Q: What is the target?

A: It is D-alanyl-D-alanine dipeptidase, an enzyme that splits the D-Ala-D-Ala dipeptide. The structures and binding effects described here all come from prediction, not from measurement.

Q: The target sequence is: MPDKQQLIHITPETHRVELDLAYATANNFTGKPIYKEAHCLLLAPAEAGLRKAVELADSIGMKLRIFDAYRPPQAQQVLWDFLPDPTFIAELGRGSNHSRGTALDLTLIDSNGEALDMGTGFDAMVKESEHFHKGLPQHVQRNRLLLLGIMHAAGFTHIASEWWHYEIPGSRALPIIDNSESGPLKLM

The starting minibinder, 67 residues long, is: EPPELSPALEERARRIYRNYVRPRGGTTLAALHRAVRADPGGAMDDEETREFIWAFMRRYMPPSRIQ

Here is the predicted structure of the unmutated complex.
Amino acid sequence: MPDKQQLIHITPETHRVELDLAYATANNFTGKPIYKEAHCLLLAPAEAGLRKAVELADSIGMKLRIFDAYRPPQAQQVLWDFLPDPTFIAELGRGSNHSRGTALDLTLIDSNGEALDMGTGFDAMVKESEHFHKGLPQHVQRNRLLLLGIMHAAGFTHIASEWWHYEIPGSRALPIIDNSESGPLKLM
Amino acid sequence: EPPELSPALEERARRIYRNYVRPRGGTTLAALHRAVRADPGGAMDDEETREFIWAFMRRYMPPSRIQ
Repeated sequence: MPDKQQLIHITPETHRVELDLAYATANNFTGKPIYKEAHCLLLAPAEAGLRKAVELADSIGMKLRIFDAYRPPQAQQVLWDFLPDPTFIAELGRGSNHSRGTALDLTLIDSNGEALDMGTGFDAMVKESEHFHKGLPQHVQRNRLLLLGIMHAAGFTHIASEWWHYEIPGSRALPIIDNSESGPLKLM
Repeated sequence: EPPELSPALEERARRIYRNYVRPRGGTTLAALHRAVRADPGGAMDDEETREFIWAFMRRYMPPSRIQ
């Protein structure tokens, strides 16, 4: 059997990113912290992609701010228990690519320390959060294209429904990493 | 299926949608919690809040799934 890769700890000091791990705070749709510890973790392919994305953002005077990365499947259970509705929450059987350690939710921060206007906020579950939504103001489309270009050049791909979400191609084929298997830094 | 809202909670939901969500063309789920807390309809406990949020989303939010 192939050996499992270990999750790598991502910090502002080691990776020159900003962290705003929404699920470690009350700033999520349950209204309460889901993560007990605010650790940002990624598998090696995504960690390498993130380093490249940081270099690209830096080359245009910008930074990345991460909202979520590795998400234990136990956190998906918390979301489901809050709202047991497959319209809004992915069922645990399929899982989230965040729980495979290869997905990131993020935005761009300009040279003044301000997040670019992306039209909707992180986790805004509306049509306007879709890539290329035709009703978006031109400056929002430009800002989303900047992030898209950076993340694709760094080896990630997007998903149609969420402007903030990026993942390594082939993520679906990777196993879900249970909280017990996430290494010494437990989020839950 | 979400629970049915009482008439008072139905009016609260319409007020939050009209005054907060519709003018912005949507909301984040976290921002919805903040709008509920800011609404003058008073505090709700955790279970009331959960039920209210679920019913609100089914009525006013398009289908979309957290990835």

Where does it sit?

A: Mostly on target loops, around Asn27 to Lys32, Leu83 to Ala90, Gly121 to Val126 and Ile159 to Glu162, along with the helical Phe82. The binder presents its second and third helices and its C-terminal tail.

Q: The first design is Met57Glu. In the binder's third helix, Met57 rests against the target's Leu83 and Phe88. Which is predicted to bind more tightly, the variant or the starting design?

A: The starting design, which remains the running best. The variant cannot be placed with confidence, probably because a charged carboxylate is costly to bury against these hydrophobic side chains.

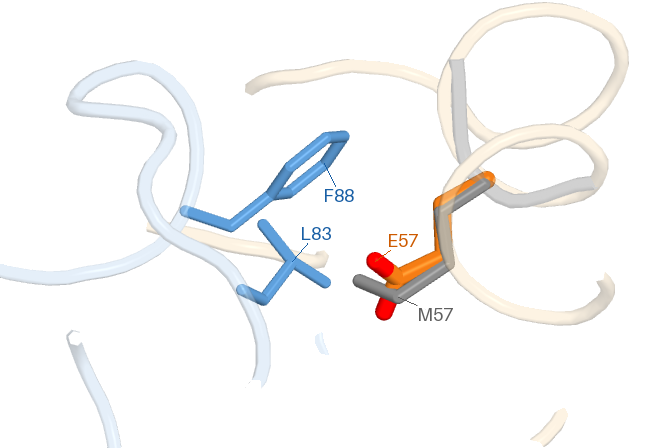
Met57Glu laid onto the earlier pose near target Leu83 and Phe88, with the old side chain gray, the new one orange and target residues blue. Throughout, dashed lines are the polar contacts of just the one model drawn; the text goes by what most predictions agree on, which may be fewer bonds.

Q: Next is Arg65Gln/Gln67Asn, in the tail. Arg65 touches target Phe88, Ile89 and Ala90. Gln67 touches target Ile159 and Glu162, and its backbone hydrogen-bonds to Arg71 and Glu162. Is predicted binding preserved, improved or reduced?

A: Improved, and both edits carry forward. The old contacts persist, while Gln65 adds a hydrogen bond to the target's Pro86 backbone and Asn67 adds one to Glu162. The shorter amides may reach these partners more easily, though their contributions cannot be separated.

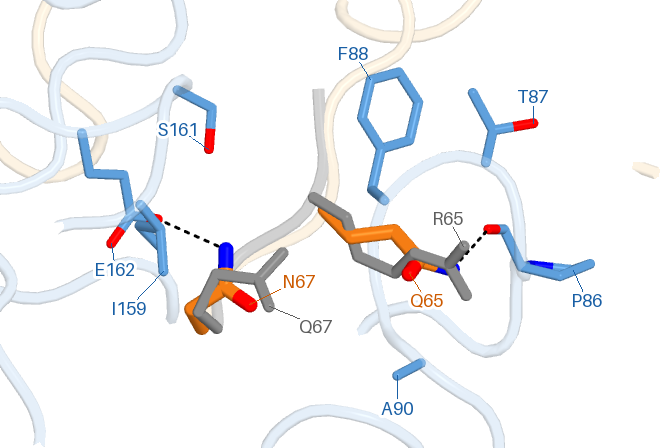
Arg65Gln/Gln67Asn with target Pro86, Thr87, Phe88, Ala90, Ile159, Ser161 and Glu162.

Q: Take Thr27Ile/Ser64His, both in binder loops. Thr27 only grazes target Ala124, Met125 and Val126. Ser64 touches target Met125 and pairs backbones with Thr87. What is the predicted consequence for engagement?

A: Probably stronger engagement, so this becomes the running best. Ile27 stays peripheral. His64 keeps the serine's contacts, reaches target Ser161 and hydrogen-bonds to Glu162. The larger polar ring plausibly bridges to that loop, but neither edit appears alone.

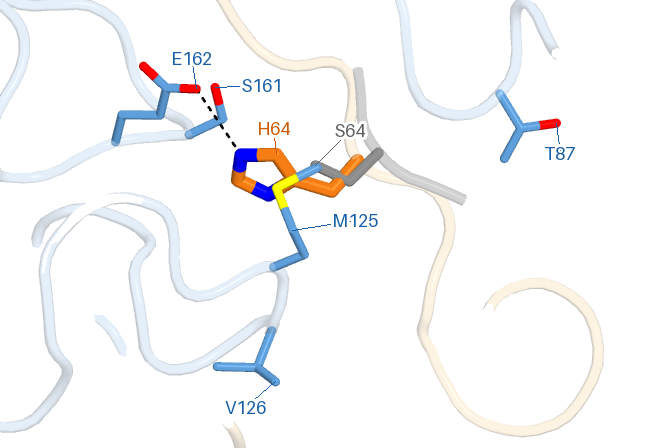
Ser64His with target Thr87, Met125, Val126, Ser161 and Glu162.

Q: After Asp45Ser/Thr49Ile/Ile53Phe, is the binder expected to attach better? Loop residue Asp45 and third-helix Thr49 have no lasting target contact, while Ile53, in the same helix, meets target Phe82.

A: Yes, it is predicted to attach better, and all three edits stay. Ser45 and Ile49 remain uninvolved, but Phe53 touches both Phe29 and Phe82 of the target, and binder Gln65 gains a backbone hydrogen bond with target Thr87. An aromatic ring may fill the space between the phenylalanines better, although the gain belongs to the whole set.

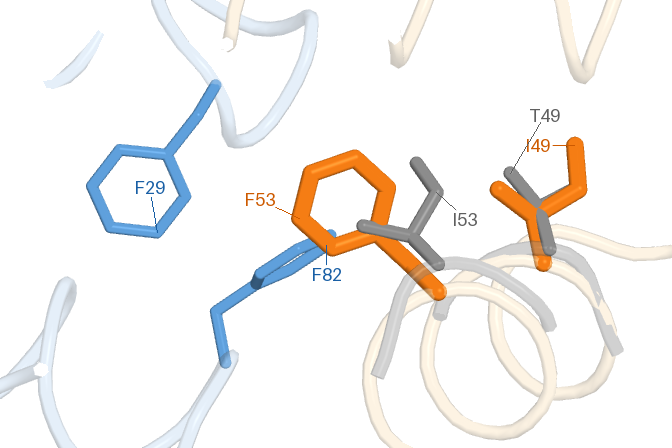
Thr49Ile/Ile53Phe with target Phe29 and Phe82.

Q: Arg37, in the binder's second helix, has no stable contact with the target. Is Arg37Lys predicted to bind more tightly than the running best?

A: No, predicted binding is essentially unchanged, and the edit is dropped. Lys37 keeps the positive charge and likewise makes no lasting contact.

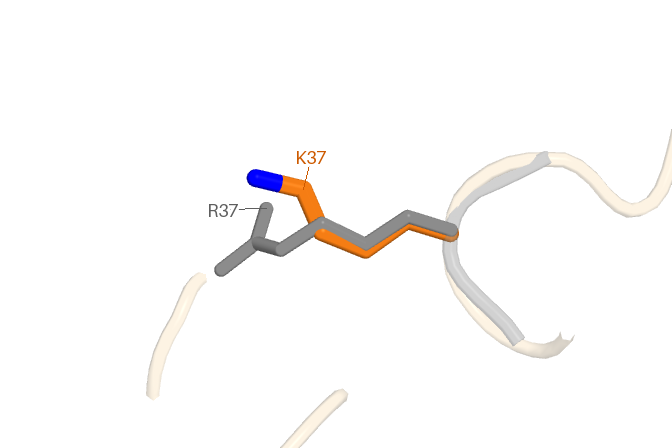
Arg37Lys, with no target residue close enough to draw.

Q: Binder Phe53 lies against target Phe29 and Phe82. Compare Phe53Trp with the running best: which is modelled as the tighter binder?

A: The running best, by a wide margin. No reliable pose emerges for the variant. The space probably accommodates a phenyl ring but not the bulkier indole.

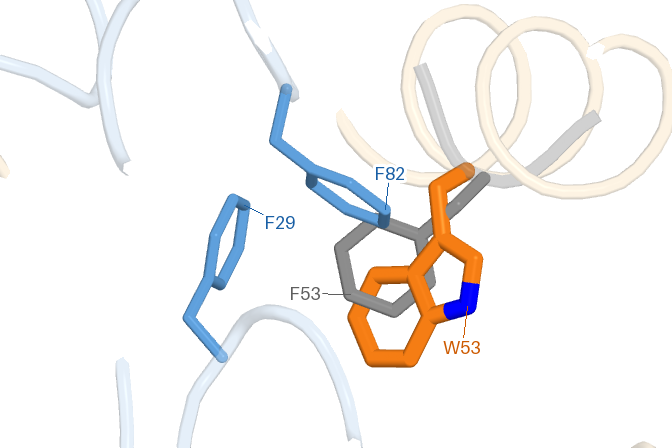
Phe53Trp with target Phe29 and Phe82.

Q: Thr28, just before the binder's second helix, contacts target Gly121 and Ala124. Does Thr28Pro preserve, improve or reduce predicted binding?

A: It reduces it, so threonine stays. Pro28 retains target Gly121 but loses Ala124. Proline also lacks a hydroxyl and constrains the backbone, which may disturb the start of the helix.

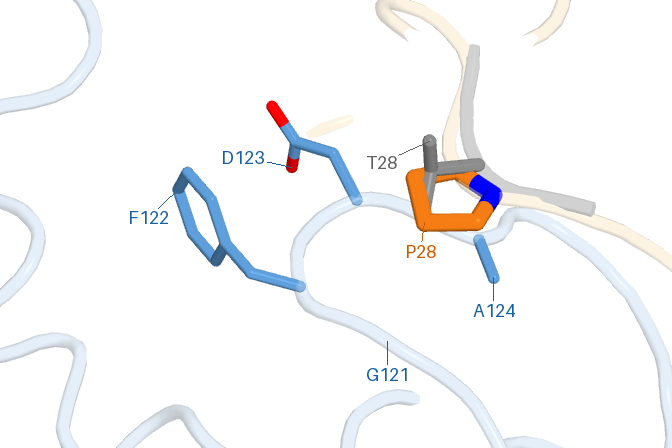
Thr28Pro with target Gly121, Phe122, Asp123 and Ala124.

Q: Now Arg50Lys/Ile66Gln. Third-helix Arg50 touches target Phe82 and hydrogen-bonds to its backbone. In the tail, Ile66 nestles among target Phe29, Ile89 and Met125, and pairs backbones with Phe88. What is predicted for engagement?

A: Probably much weaker engagement, and neither edit is kept. Lys50 still touches Phe82 but loses the hydrogen bond. Gln66 keeps the backbone pairing, yet trades its hydrophobic contacts for hydrogen bonds to target Tyr23 and Gln76. Binder His33 also loses contact with target Phe29 and Phe82, and binder Leu29 loses a backbone bond to target Asp123. The new polar bonds apparently cannot repay these losses.

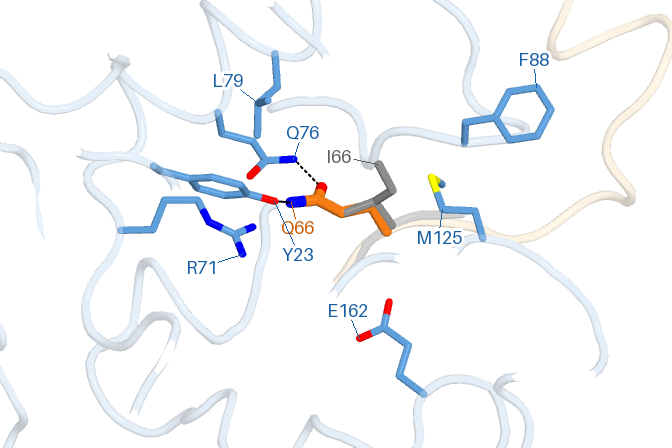
Ile66Gln with target Tyr23, Arg71, Gln76, Leu79, Phe88, Met125 and Glu162.

Q: Consider His33Ile/Trp54Arg/Gln65Arg. Second-helix His33 hydrogen-bonds to the target's Phe29 backbone and touches Phe29, Thr30, Gly31 and Phe82. Third-helix Trp54 covers target Leu83 to Asp85 and hydrogen-bonds to Asp85. Gln65 bonds to the target backbone at Pro86 and Thr87 and lies along Phe88 to Ala90. Should the binder attach better?

A: No, it is predicted to attach far less well, with no dependable pose, so the set is discarded. Isoleucine cannot make histidine's side-chain hydrogen bond, and arginine lacks tryptophan's broad ring. The starting design accommodates Arg65, so suspicion falls more on the other two edits.

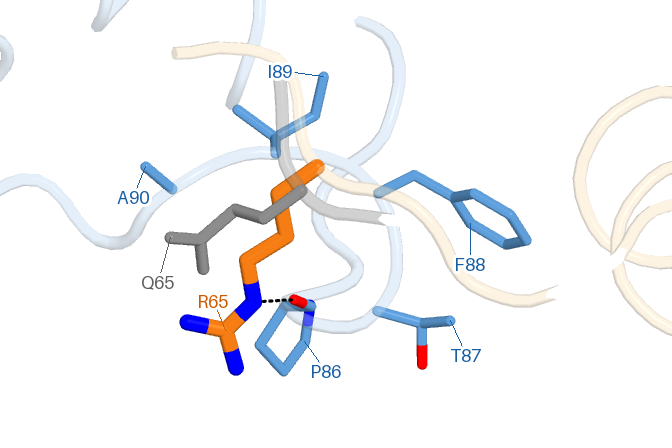
Gln65Arg with target Pro86, Thr87, Phe88, Ile89 and Ala90.

Q: Ile27Asp/Met61Leu/Pro63Arg changes binder loop residues that only brush the target: Ile27 at Ala124 and Met125, Met61 at Phe88, Met125 and Val126, and Pro63 at Thr87 and Phe88. Is it predicted to bind more tightly than the running best?

A: No, predicted binding is far weaker, the pose is uncertain, and nothing is kept. Such light contacts do not explain the drop. Adding charge near hydrophobic surface, or removing a proline that shapes the tail, might contribute.

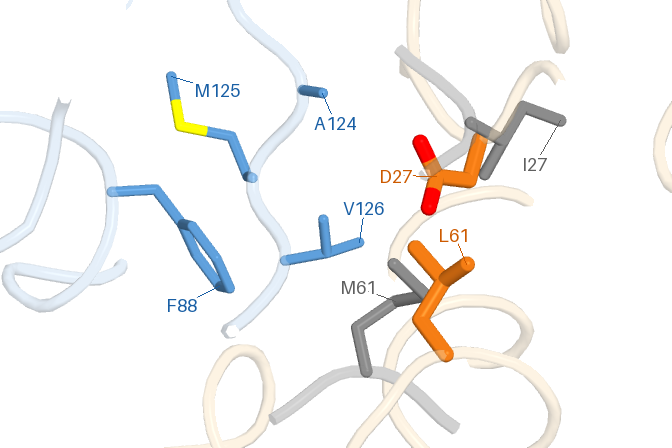
Ile27Asp/Met61Leu with target Phe88, Ala124, Met125 and Val126.

Q: Next is Thr28Gly/His64Gln. Thr28 contacts target Gly121 and Ala124. His64 now touches target Met125 and Ser161, hydrogen-bonds to the Ser161 backbone and pairs backbones with Thr87. Which is predicted to bind more tightly, variant or running best?

A: The running best. Gly28 merely skims target Asp123 and Ala124. Gln64 holds on to Ser161 but loses Met125 and the Thr87 pairing. Either loss of fit could account for the result.

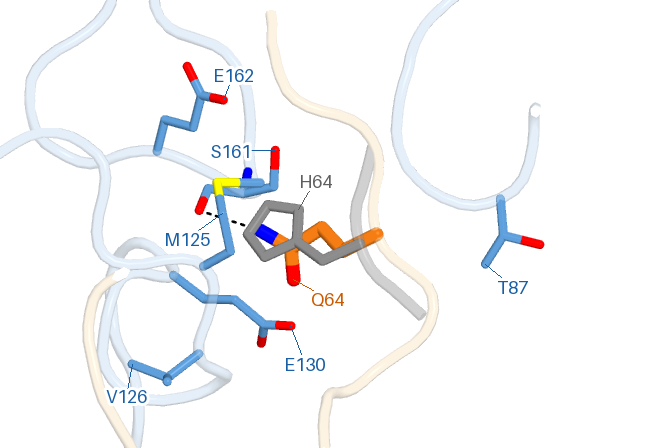
His64Gln with target Thr87, Met125, Val126, Glu130, Ser161 and Glu162.

Q: In the third helix, Phe53 meets target Phe29 and Phe82, and Arg58 forms a salt bridge with target Asp85. Is predicted binding preserved, improved or reduced by Phe53Arg/Arg58Leu?

A: Greatly reduced, with no trustworthy pose, so both edits are dropped. The pair puts a charge into a hydrophobic spot and removes one from beside an acidic partner. Either could be damaging.

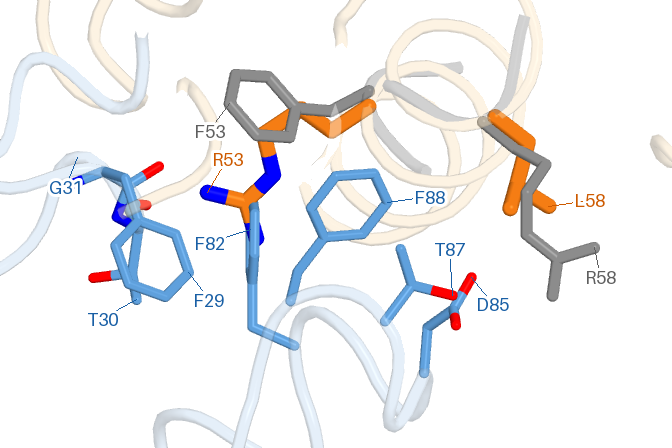
Phe53Arg/Arg58Leu laid onto the earlier pose, with target Phe29, Thr30, Gly31, Phe82, Asp85, Thr87 and Phe88.

Q: Trp54 spans target Leu83 to Asp85, hydrogen-bonding to Asp85, and Ile66 sits among target Phe29, Ile89 and Met125. What does Trp54Met/Ile66Phe do to predicted engagement?

A: Engagement is probably much weaker, and the running best stands. The variant finds no convincing placement. Hydrophobicity alone seems insufficient: methionine lacks the indole's flat face and hydrogen-bond donor, and phenylalanine may crowd the isoleucine's niche.

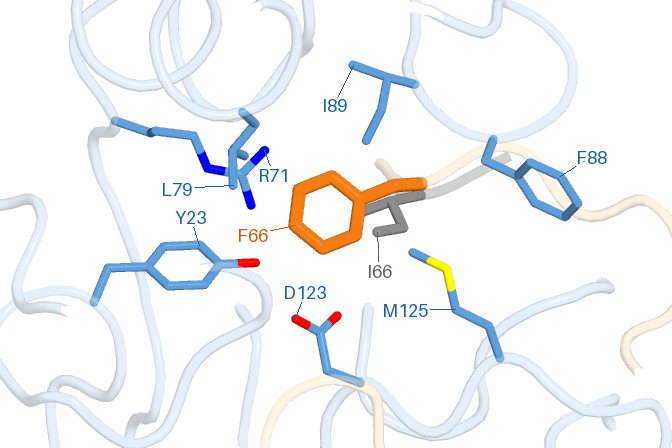
Ile66Phe with target Tyr23, Arg71, Leu79, Phe88, Ile89, Asp123 and Met125.

Q: Pro40, in the binder's second helix, makes no persistent target contact. After Pro40Ala, is the binder expected to attach better?

A: Yes, it is predicted to attach better, and the edit carries forward. Ala40 makes no lasting contact either, but binder Pro62 gains contact with target Val126, while Gln65 loses target Ile89. These shifts do not clearly explain the gain. Alanine may let the helix settle more favorably.

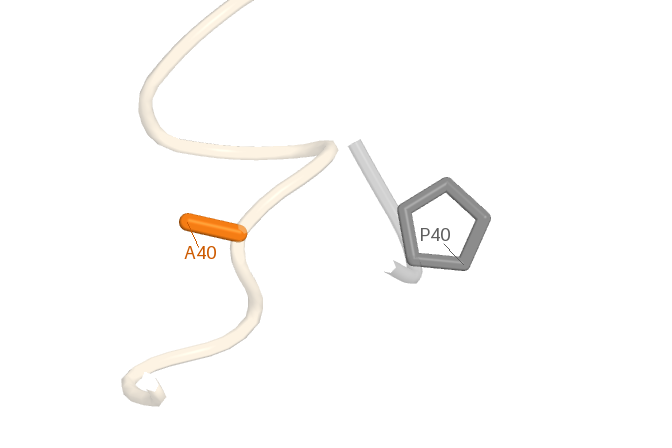
Pro40Ala, with the old binder laid onto the new pose and no target residue close enough to draw.

Q: Glu1Met/Arg22Glu/Arg37Lys changes two binder loop residues and one in the second helix, none in regular contact with the target. Is it predicted to bind more tightly than the running best?

A: No, predicted binding is about the same, and the edits are left out. The replacements also stay out of contact, which probably explains why even a charge reversal matters little.

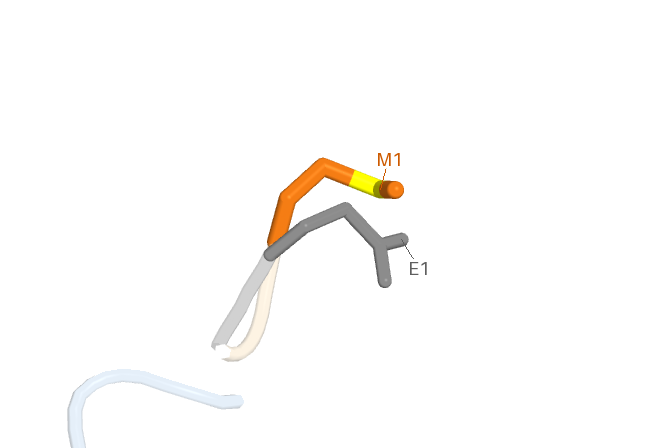
Glu1Met, with no target residue close enough to draw.

Q: Which design is best overall?

A: The one carrying Thr27Ile/Pro40Ala/Asp45Ser/Thr49Ile/Ile53Phe/Ser64His/Arg65Gln/Gln67Asn. Its predicted binding is far better than the starting design's, and its interface is modelled with confidence.

Its sequence is: EPPELSPALEERARRIYRNYVRPRGGITLAALHRAVRADAGGAMSDEEIREFFWAFMRRYMPPHQIN

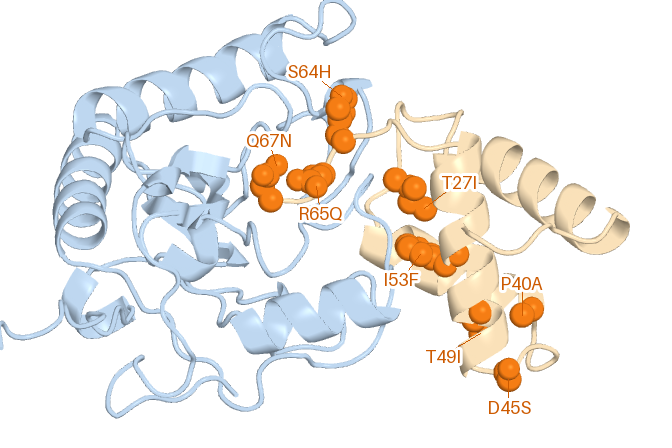
The final complex, with the target pale blue, the binder pale orange and side chains that differ from the start as orange spheres.

Q: What does this target want from a binder?

A: The predictions favor well-sized hydrophobic side chains: binder Phe53 against target Phe29 and Phe82, Met57 against Phe88, and Ile66 among Phe29, Ile89 and Met125. Binder Leu29 also meets that patch.

Around these, they favor specific polar partners. Binder His33 and Arg50 bond to the target backbone at Phe29 and Phe82, Arg34 bonds to Asn27, and Trp54 and Arg58 hold Asp85. The tail does well with His64, the amides Gln65 and Asn67, and backbone pairing along target Thr87 and Phe88. Much of this evidence comes from grouped edits, so individual roles are inferred.

They also favor keeping binder Thr28 and Ala40. They disfavor charge at binder position 57, tryptophan at 53 and proline at 28, and, less certainly, charge at 53 or a polar or bulkier residue at 66. Even lightly contacting loops deserve caution.